User: This site on a DNA-binding HxlR family transcriptional regulator from Methanococcus maripaludis is mostly polar helix surface, with acidic side chains beside an arginine and a little exposed leucine. How can an antibody Fv satisfy charges that water already solvates well?

Target: MSILKLLSKAYATDVLNLLNERGEMYFGEILNELDIHKSNLSKLLAEIEENGLVSLKEVSENKRMPKKYYKLTKKGLEILNKCNEIEKIQSENE

Starting antibody: VH: EVQLQQSGAELVKPGSSVKISCKTSGDPFMRYPKNWVKQSHGKSLEWIGNILTSLGKARYNQKFKGKATLTVDKSSSTAYIQLNSLTSEDSAVYYCARQSTVYIGGKYDFLDYWGQGTTLTVSS VL: DIVMTQSPASLSASVGDTVTITCRASEFIDKELTWYQQKQGGSPQLLVYAASNLADAVPSRFSGSGSGTQFSLKINRLQPEDFGTYYCQHLTLFTSAFGGGTKLEIK

In silico complex, binder last:
């Protein structure tokens, strides 16, 4: 899948911007911030992780089910910054 | 360097509304939530709420629900607070502040840069 | 809602003194506690975050400690520029509360 096609999906840049603003978040925290169905968020995060834009860490200490934590990678941050620069250029002189 | 510049002092009549702005510079606007804090004369600081700049999603101290509305304008790097149905109890200095987060064995938040404050006077 | 109880409300001290200000949370907040200094006529300024970490450029005579529900700010060898009002704050993404403040005055 083209990275531009991935970034055009609903919530894709919202997830990246949220992780940039809040840092590392577990799946439940991300779900609470977005008005998105759980299965759609799970699929979106898997695609974003497969493309190297976020990294996944599982934490299972003292938990019956492991928590999945997501964090922007260096690649993810660089791509997000370019997206935000494009949007800024679009809004100049409005 | 990071700066938060607030709009000027307001003198208003009871029952009116006011909108206070907080323009940020020197940082990526969408990187940091913005907080609003009230300080009445001679009193403590009161947290009004914050807003995620990435999503425009606000959270409020229950005391200020219905009184305050927080918004952002990403294109101008500006956060706003609107205060409605003003009374003398709303006379105070209002601060905006930037929320930063660090990871040091846990996720910890703090307000590292503050605006200069906006004095609101609601005259009877 | 979490209530932050700060004491004392006011404190008189001399230059060179050591002072301690306390803050108690109504619930366990781990180390989610921040200290600010507000000088007269100014905005609050960050002093300590995550209970015990000094902000940049804060003199080492300031120290924060505590976790759970009980926290302290200690100022050693008090200097003239240290007089003002000190606030503790609990802050997360979702909620916040300030303590009532401690006014530190010159004796």
């Amino acid at each position: 899948m083209s990275i531009l096609k991935l970034l055009s999906k609903a919530y894709a840049t919202d997830v990246l911007n949220l992780l940039n603003e809040r840092g590392e978040m577990y799946f439940g925290e991300i779900l609470n911030e977005l008005d998105i169905h759980k299965s759609n968020l799970s699929k979106l995060l898997a695609e974003i992780e497969e493309n190297g834009l976020v990294s996944l860490k599982e934490v299972s200490e003292n938990k019956r089910m492991p928590k999945k934590y997501y964090k922007l990678t260096k690649k993810g941050l660089e791509i997000l910054n370019k997206c935000n620069e494009i949007e800024k250029i679009q809004s100049e002189n409005e | 360097e990071v700066q938060l510049q607030q709009s000027g002092a307001e003198l208003v009549k009871p029952g009116s509304s006011v909108k206070i702005s907080c323009k940020t510079s020197g940082d990526p606007f969408m990187r940091y939530p913005k907080n609003w804090v009230k300080q009445s004369h001679g009193k403590s600081l009161e947290w009004i709420g914050n807003i995620l700049t990435s999503l425009g999603k606000a959270r409020y101290n229950q005391k200020f629900k219905g009184k305050a509305t927080l918004t952002v304008d990403k294109s101008s790097s500006t956060a706003y607070i609107q205060l409605n149905s003003l009374t003398s109890e709303d006379s105070a200095v209002y601060y905006c502040a930037r929320q930063s987060t660090v990871y040091i064995g846990g996720k910890y938040d703090f307000l590292d840069y503050w605006g200069q404050g906006t004095t609101l006077t609601v005259s009877s | 809602d979490i209530v932050m109880t700060q004491s004392p409300a006011s404190l008189s001290a001399s230059v060179g003194d050591t002072v301690t200000i306390t803050c108690r949370a109504s619930e366990f907040i781990d180390k989610e506690l921040t200290w600010y200094q507000q000088k007269q006529g100014g905005s609050p300024q960050l002093l300590v975050y995550a209970a015990s970490n000094l902000a940049d450029a804060v003199p080492s005579r300031f120290s924060g400690s505590g976790s759970g529900t009980q926290f302290s700010l200690k100022i050693n060898r008090l200097q003239p520029e240290d007089f003002g009002t000190y606030y503790c704050q609990h802050l997360t993404l979702f909620t916040s509360a300030f303590g009532g403040g401690t006014k530190l005055e010159i004796k």

Reply: It has to replace that water with well-placed partners. The structures here are computed, so every effect on binding is a prediction, not a measurement. H: and L: mark the antibody's heavy and light chains, target residues have no prefix, and numbering is sequential along each chain.

User: The first trial is H:R59N+H:K107F. H:Arg59 forms a salt bridge with Glu33, while H:Lys107 hydrogen-bonds to the Glu24 backbone near the like-charged Arg22. What happens?

Reply: The pair is predicted to bind far worse than the start, and no reliable complex emerges. Removing positive charge from an acidic site may be responsible, though neither swap can be singled out.

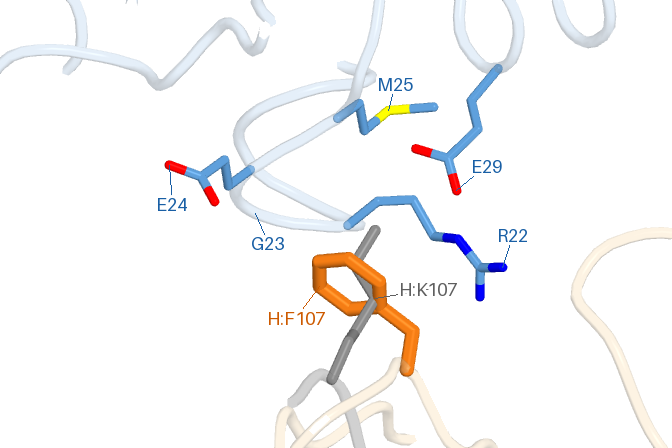
H:K107F near Arg22, Glu24 and Glu29, with the old side chain gray, the new one orange and target residues blue. Only one of the repeated predictions is pictured each time, with dashes for its possible hydrogen bonds; some don't hold up in repeat predictions, and the text doesn't count them.

User: What about H:L55I+H:R59A? H:Leu55, in CDR-H2, rests against Asp14, Leu18, Glu33 and Leu34.

Reply: This is predicted to diminish binding sharply, again leaving the pose uncertain. Alanine cannot bridge to Glu33, and isoleucine's earlier branch may fit the leucine patch poorly.

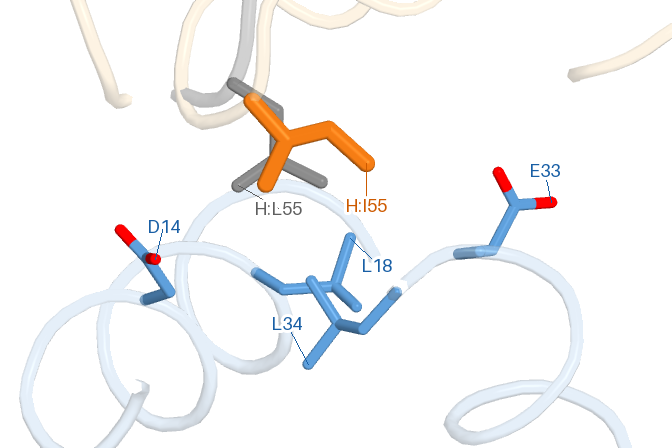
H:L55I with Asp14, Leu18, Glu33 and Leu34.

User: H:Pro33, in CDR-H1, lies against Glu21. How does H:P33Y fare?

Reply: It is predicted to be very harmful. With no dependable pose to inspect, one can only infer that the ring is too bulky here.

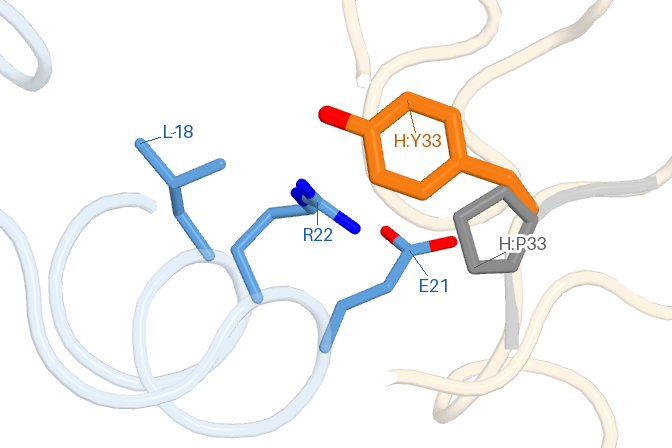
H:P33Y overlaid on the earlier design's pose, with Leu18, Glu21 and Arg22.

User: And H:P33T, at that same contact?

Reply: Threonine is predicted to boost binding, making this the best design so far. Both its backbone and its hydroxyl hydrogen-bond to Glu21, and H:Lys107 gains a bond to the Arg22 backbone. Proline has no backbone NH, so the likely benefit is supplying donors to the carboxylate without much bulk.

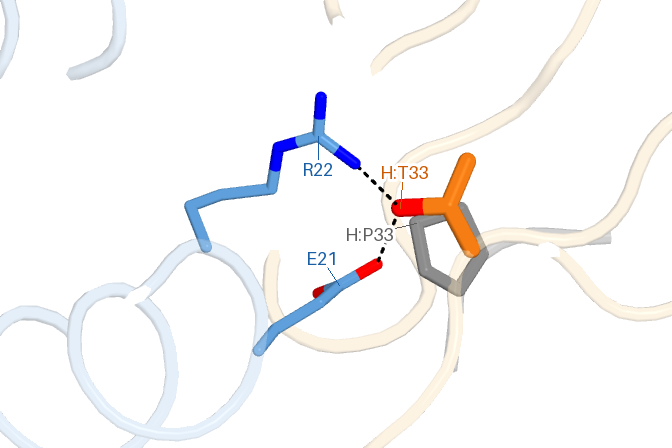
H:P33T with Glu21 and Arg22.

User: With H:Thr33 carried forward, next is H:L52I. H:Leu52 sits against Glu21 and Arg22.

Reply: The variant is predicted to bind worse. Isoleucine touches Leu18, Glu21 and Glu33 but leaves Arg22, and H:Met30 slips off Asn17. Side-chain shape seems to matter beyond hydrophobicity.

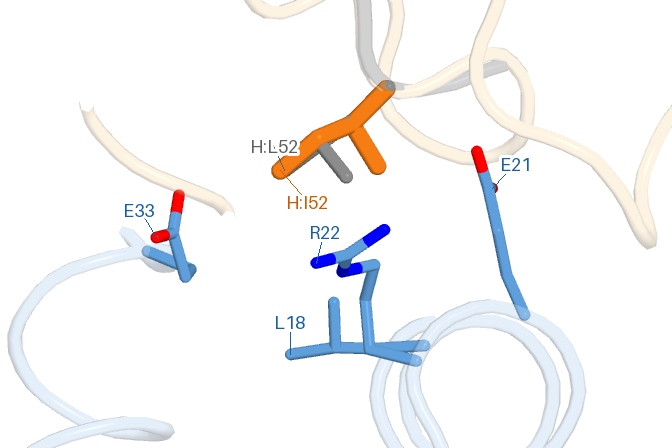
H:L52I with Leu18, Glu21, Arg22 and Glu33.

User: H:Arg31 leans on Asn20 and hydrogen-bonds to its backbone. What does H:R31F do?

Reply: It is predicted to be harmful. The ring still meets Asn20 but cannot donate the hydrogen bond, and H:Met30 loses Asn17. New contacts elsewhere apparently do not compensate.

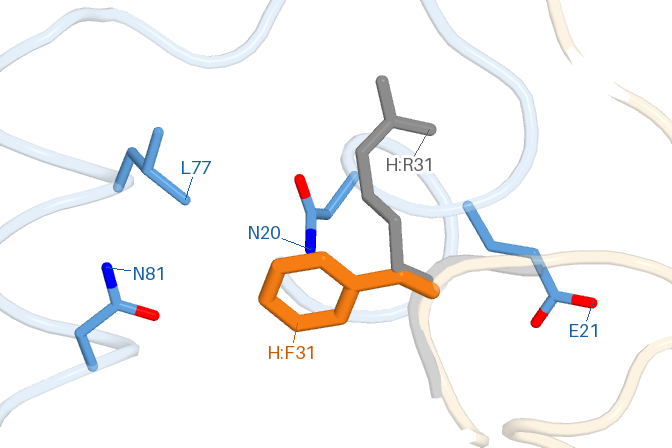
H:R31F with Asn20, Glu21, Leu77 and Asn81.

User: Next is H:T53F+H:K57Y. H:Thr53 bonds to Glu21 through backbone and side chain, and H:Lys57 pairs with Glu33 and bonds to the Asn32 backbone.

Reply: Together they are predicted to diminish binding greatly. H:Phe53 keeps only the backbone bond, H:Tyr57 merely grazes Asp14, Glu33 and Leu34, and H:Leu55 loses Glu33 and Leu34. Aromatic rings probably substitute poorly for polar partners of these acids.

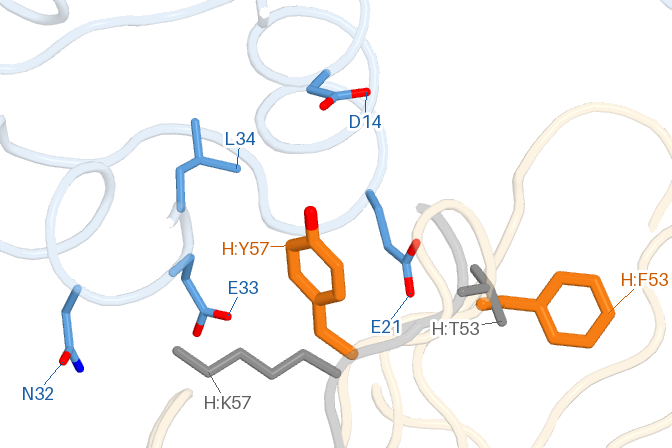
H:K57Y and H:T53F with Asp14, Glu21, Asn32, Glu33 and Leu34.

User: How about H:Y32R+H:S54A? H:Tyr32 only brushes Glu21, while H:Ser54 touches Asn17 and bonds to Glu21 through backbone and hydroxyl.

Reply: This design is predicted to bind much worse. H:Arg32 forms no salt bridge with Glu21, H:Ala54 keeps everything but the hydroxyl bond, and H:Arg31 leaves Asn20. The missing hydroxyl is a plausible cause, but either swap could contribute.

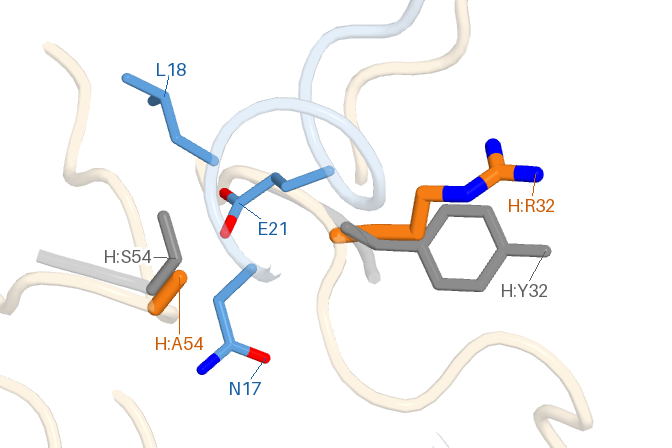
H:S54A and H:Y32R with Asn17, Leu18 and Glu21.

User: Consider H:R59S+L:L93I. H:Arg59 bridges to Glu33, and L:Leu93, in CDR-L3, rests on Arg22.

Reply: The combination is predicted to be harmful. L:Ile93 stays on Arg22 and adds a hydrogen bond through its backbone, but H:Ser59 makes no lasting contact, and the hold on Asn20 goes. Every replacement of H:Arg59 so far accompanies a setback, which suggests its salt bridge matters, though each comes with another swap.

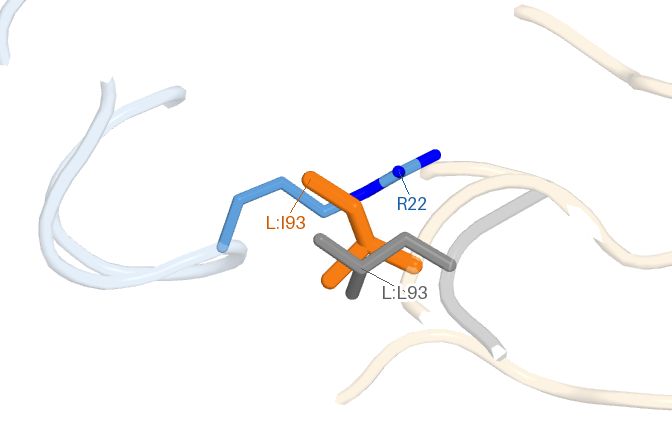
L:L93I with Arg22.

User: What of H:L52R+H:K57L? The leucine lies on Glu21 and Arg22, and the lysine holds Asn32 and Glu33.

Reply: They are predicted to bind far worse, with no trustworthy pose. H:Arg52 might repel Arg22, and H:Leu57 cannot neutralize Glu33.

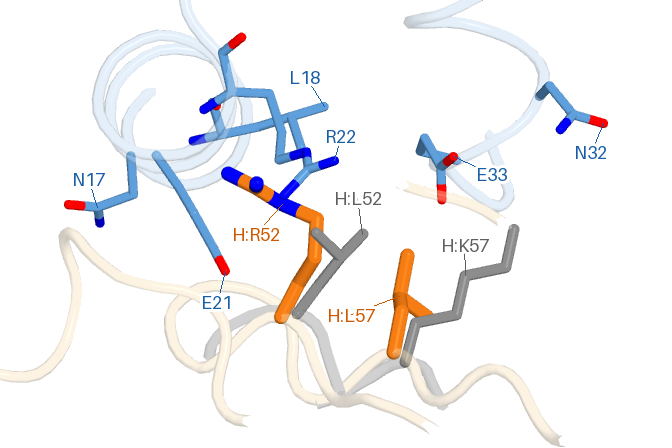
H:L52R and H:K57L overlaid on the earlier design's pose, with Leu18, Glu21, Arg22, Asn32 and Glu33.

User: Then comes H:T53S+H:T101N. H:Thr53 bonds to Glu21, whereas H:Thr101, in CDR-H3, has no steady contact in the best design so far.

Reply: This pair is predicted to be helpful and becomes the best design so far. H:Ser53 keeps only the backbone bond to Glu21, H:Asn101 skims Glu21 and Arg22, and H:Leu52 gains Leu18. Closer packing may help, but the contacts neither explain the gain clearly nor assign it to one swap.

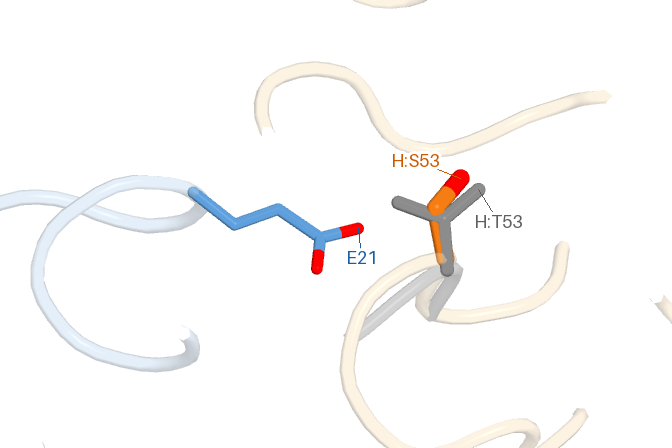
H:T53S with Glu21.

User: Keeping both, what about H:K107R? The lysine bonds to the Arg22 backbone, close to that residue's positive charge.

Reply: Although it preserves the charge, the swap is predicted to be very harmful. Arginine retains the backbone bond, yet H:Met30 loses Asn17 and H:Leu55 loses Glu33 and Leu34. The larger head group may shift the whole antibody.

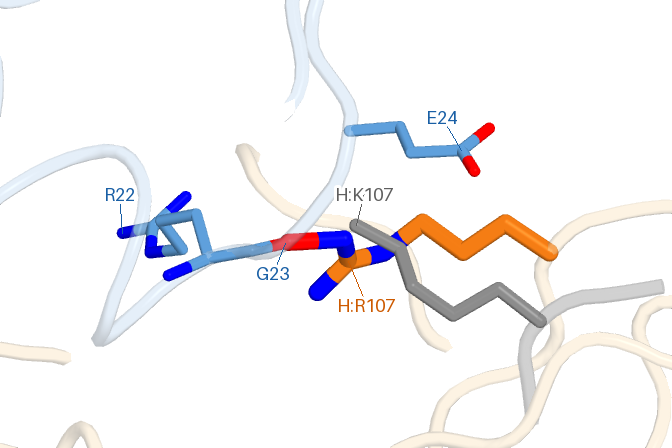
H:K107R with Arg22, Gly23 and Glu24.

User: Now H:S53N+H:D109S. H:Ser53 has its backbone bond to Glu21, and H:Asp109 forms a salt bridge with Arg22.

Reply: Together these are predicted to diminish binding severely. H:Asn53 keeps the backbone bond, but H:Ser109 has no stable contact, and H:Met30 and H:Arg31 leave Asn17 and Asn20. Depriving Arg22 of its countercharge is a likely, though not isolated, cause.

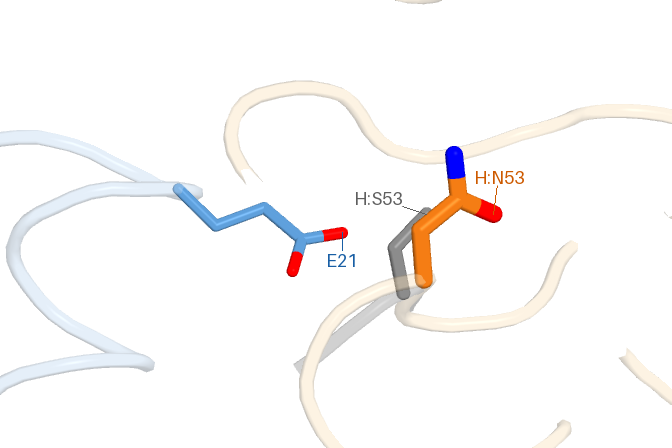
H:S53N with Glu21.

User: L:Phe94 makes only glancing contact with Glu29 and Glu33. What does L:F94K do?

Reply: The lysine version is predicted to bind better and is now the best design so far. It only grazes Asn32 and Glu33, while H:Lys107 settles against Arg22. No salt bridge appears, so the benefit may be longer-range attraction to the acidic surface.

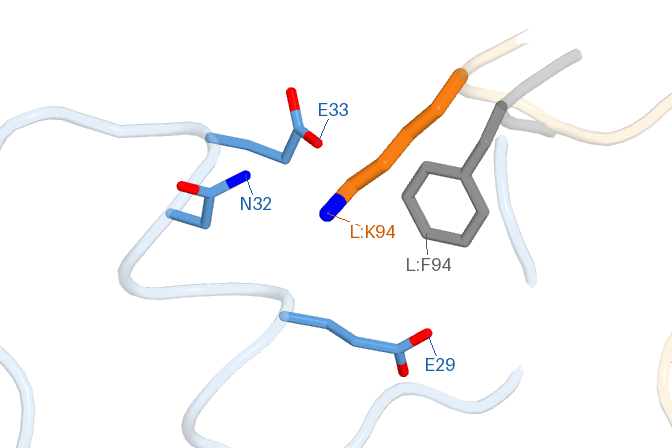
L:F94K with Glu29, Asn32 and Glu33.

User: With L:Lys94 retained, how does H:S54Q fare? The serine touches Asn17 and bonds to Glu21 through backbone and hydroxyl.

Reply: Glutamine is predicted to be very harmful. It keeps Asn17 and the backbone bond but makes no side-chain bond to Glu21, and H:Leu52 and H:Leu55 both lose Leu18. Taken with the alanine variant, this suggests a need for a short hydrogen-bond donor.

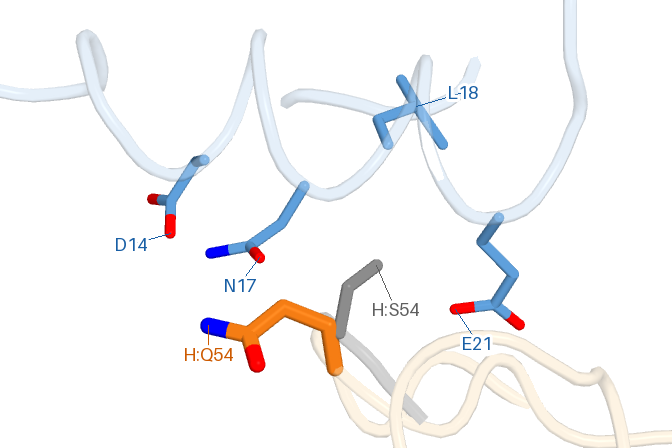
H:S54Q with Asp14, Asn17, Leu18 and Glu21.

User: And H:T33A, where threonine bonds to Glu21 through both backbone and side chain?

Reply: Alanine is predicted to diminish binding. The backbone bond survives, but the hydroxyl bond goes, and H:Leu52 loses Leu18. Threonine's side chain therefore seems to contribute beyond simply replacing proline.

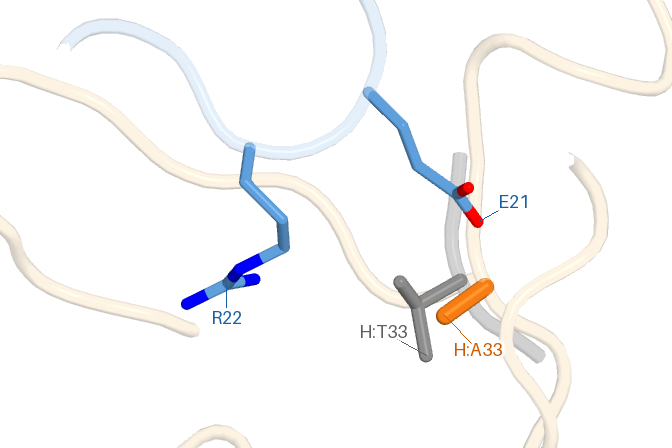
H:T33A with Glu21 and Arg22.

User: In the best design so far, H:Asn101 hydrogen-bonds to the Glu21 backbone. What about H:N101R?

Reply: That design is predicted to bind worse. Arginine gives up the bond and only brushes Arg22, from which H:Lys107 withdraws. More positive charge so near Arg22 is probably unfavorable.

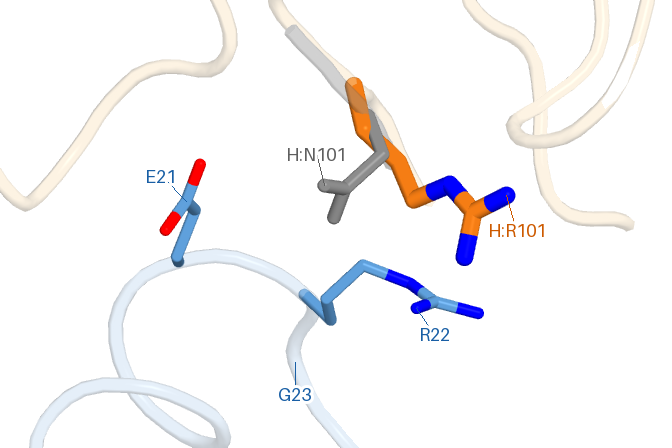
H:N101R with Glu21, Arg22 and Gly23.

User: H:Tyr32 still makes only faint contact with Glu21. What does H:Y32L do?

Reply: It is predicted to be harmful. Leucine's contact is just as faint, but H:Asn101 moves from the Glu21 backbone to that of Arg22, and H:Lys107 trades its hold on Arg22 for a salt bridge with Glu29. The tyrosine may help position the neighboring CDR-H3.

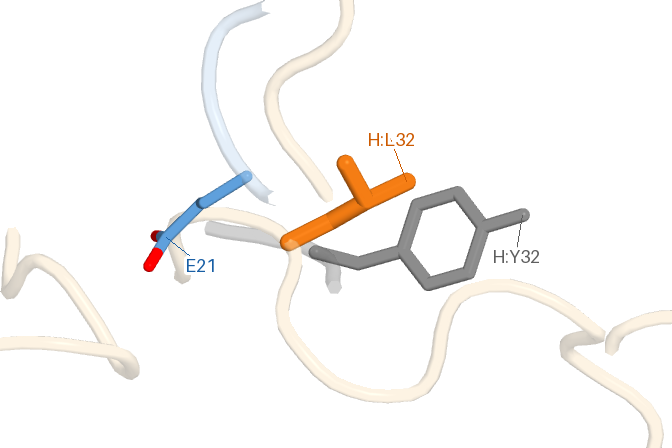
H:Y32L with Glu21.

User: Which design is best overall?

Reply: The one carrying H:P33T+H:T53S+H:T101N+L:F94K. It is predicted to bind far better than the start, with a confidently modelled interface.

Final antibody: VH: EVQLQQSGAELVKPGSSVKISCKTSGDPFMRYTKNWVKQSHGKSLEWIGNILSSLGKARYNQKFKGKATLTVDKSSSTAYIQLNSLTSEDSAVYYCARQSNVYIGGKYDFLDYWGQGTTLTVSS VL: DIVMTQSPASLSASVGDTVTITCRASEFIDKELTWYQQKQGGSPQLLVYAASNLADAVPSRFSGSGSGTQFSLKINRLQPEDFGTYYCQHLTLKTSAFGGGTKLEIK

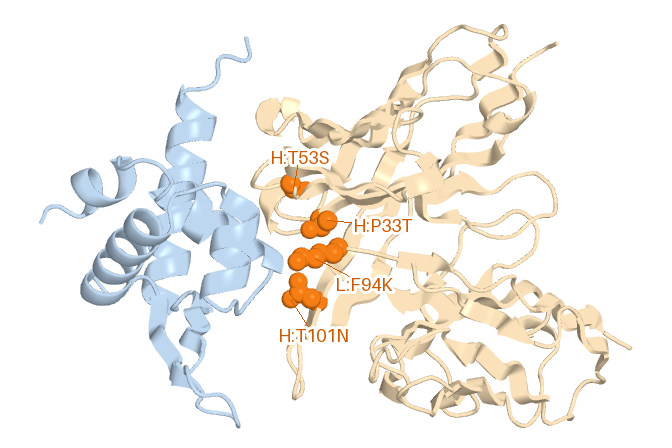
The final complex, with the target pale blue, the antibody pale orange and side chains that differ from the start as orange spheres.

User: What does this target want from a binder?

Reply: The predictions favor small hydrogen-bond donors around Glu21: hydroxyls from H:Thr33 and H:Ser54, and backbone groups at H:33, H:53 and H:54, with H:Asn101 reaching the glutamate's backbone. They also favor countercharges, H:Lys57 and H:Arg59 for Glu33 and H:Asp109 for Arg22, though that evidence comes from paired swaps. L:Lys94 adds a positive charge near the acids.

Leucines at H:52 and H:55 cover Leu18, with H:Leu55 extending to Leu34. At the edges, the models prefer H:Arg31 on Asn20, H:Lys107 along the Arg22 and Glu24 backbone, and H:Tyr32 left in place.

The predictions argue against bulk at H:33 or H:54, stripping their hydroxyls, breaking the salt bridges, and placing arginine at H:101 or H:107 beside Arg22. Even conservative swaps, such as isoleucine at H:52, can be costly here.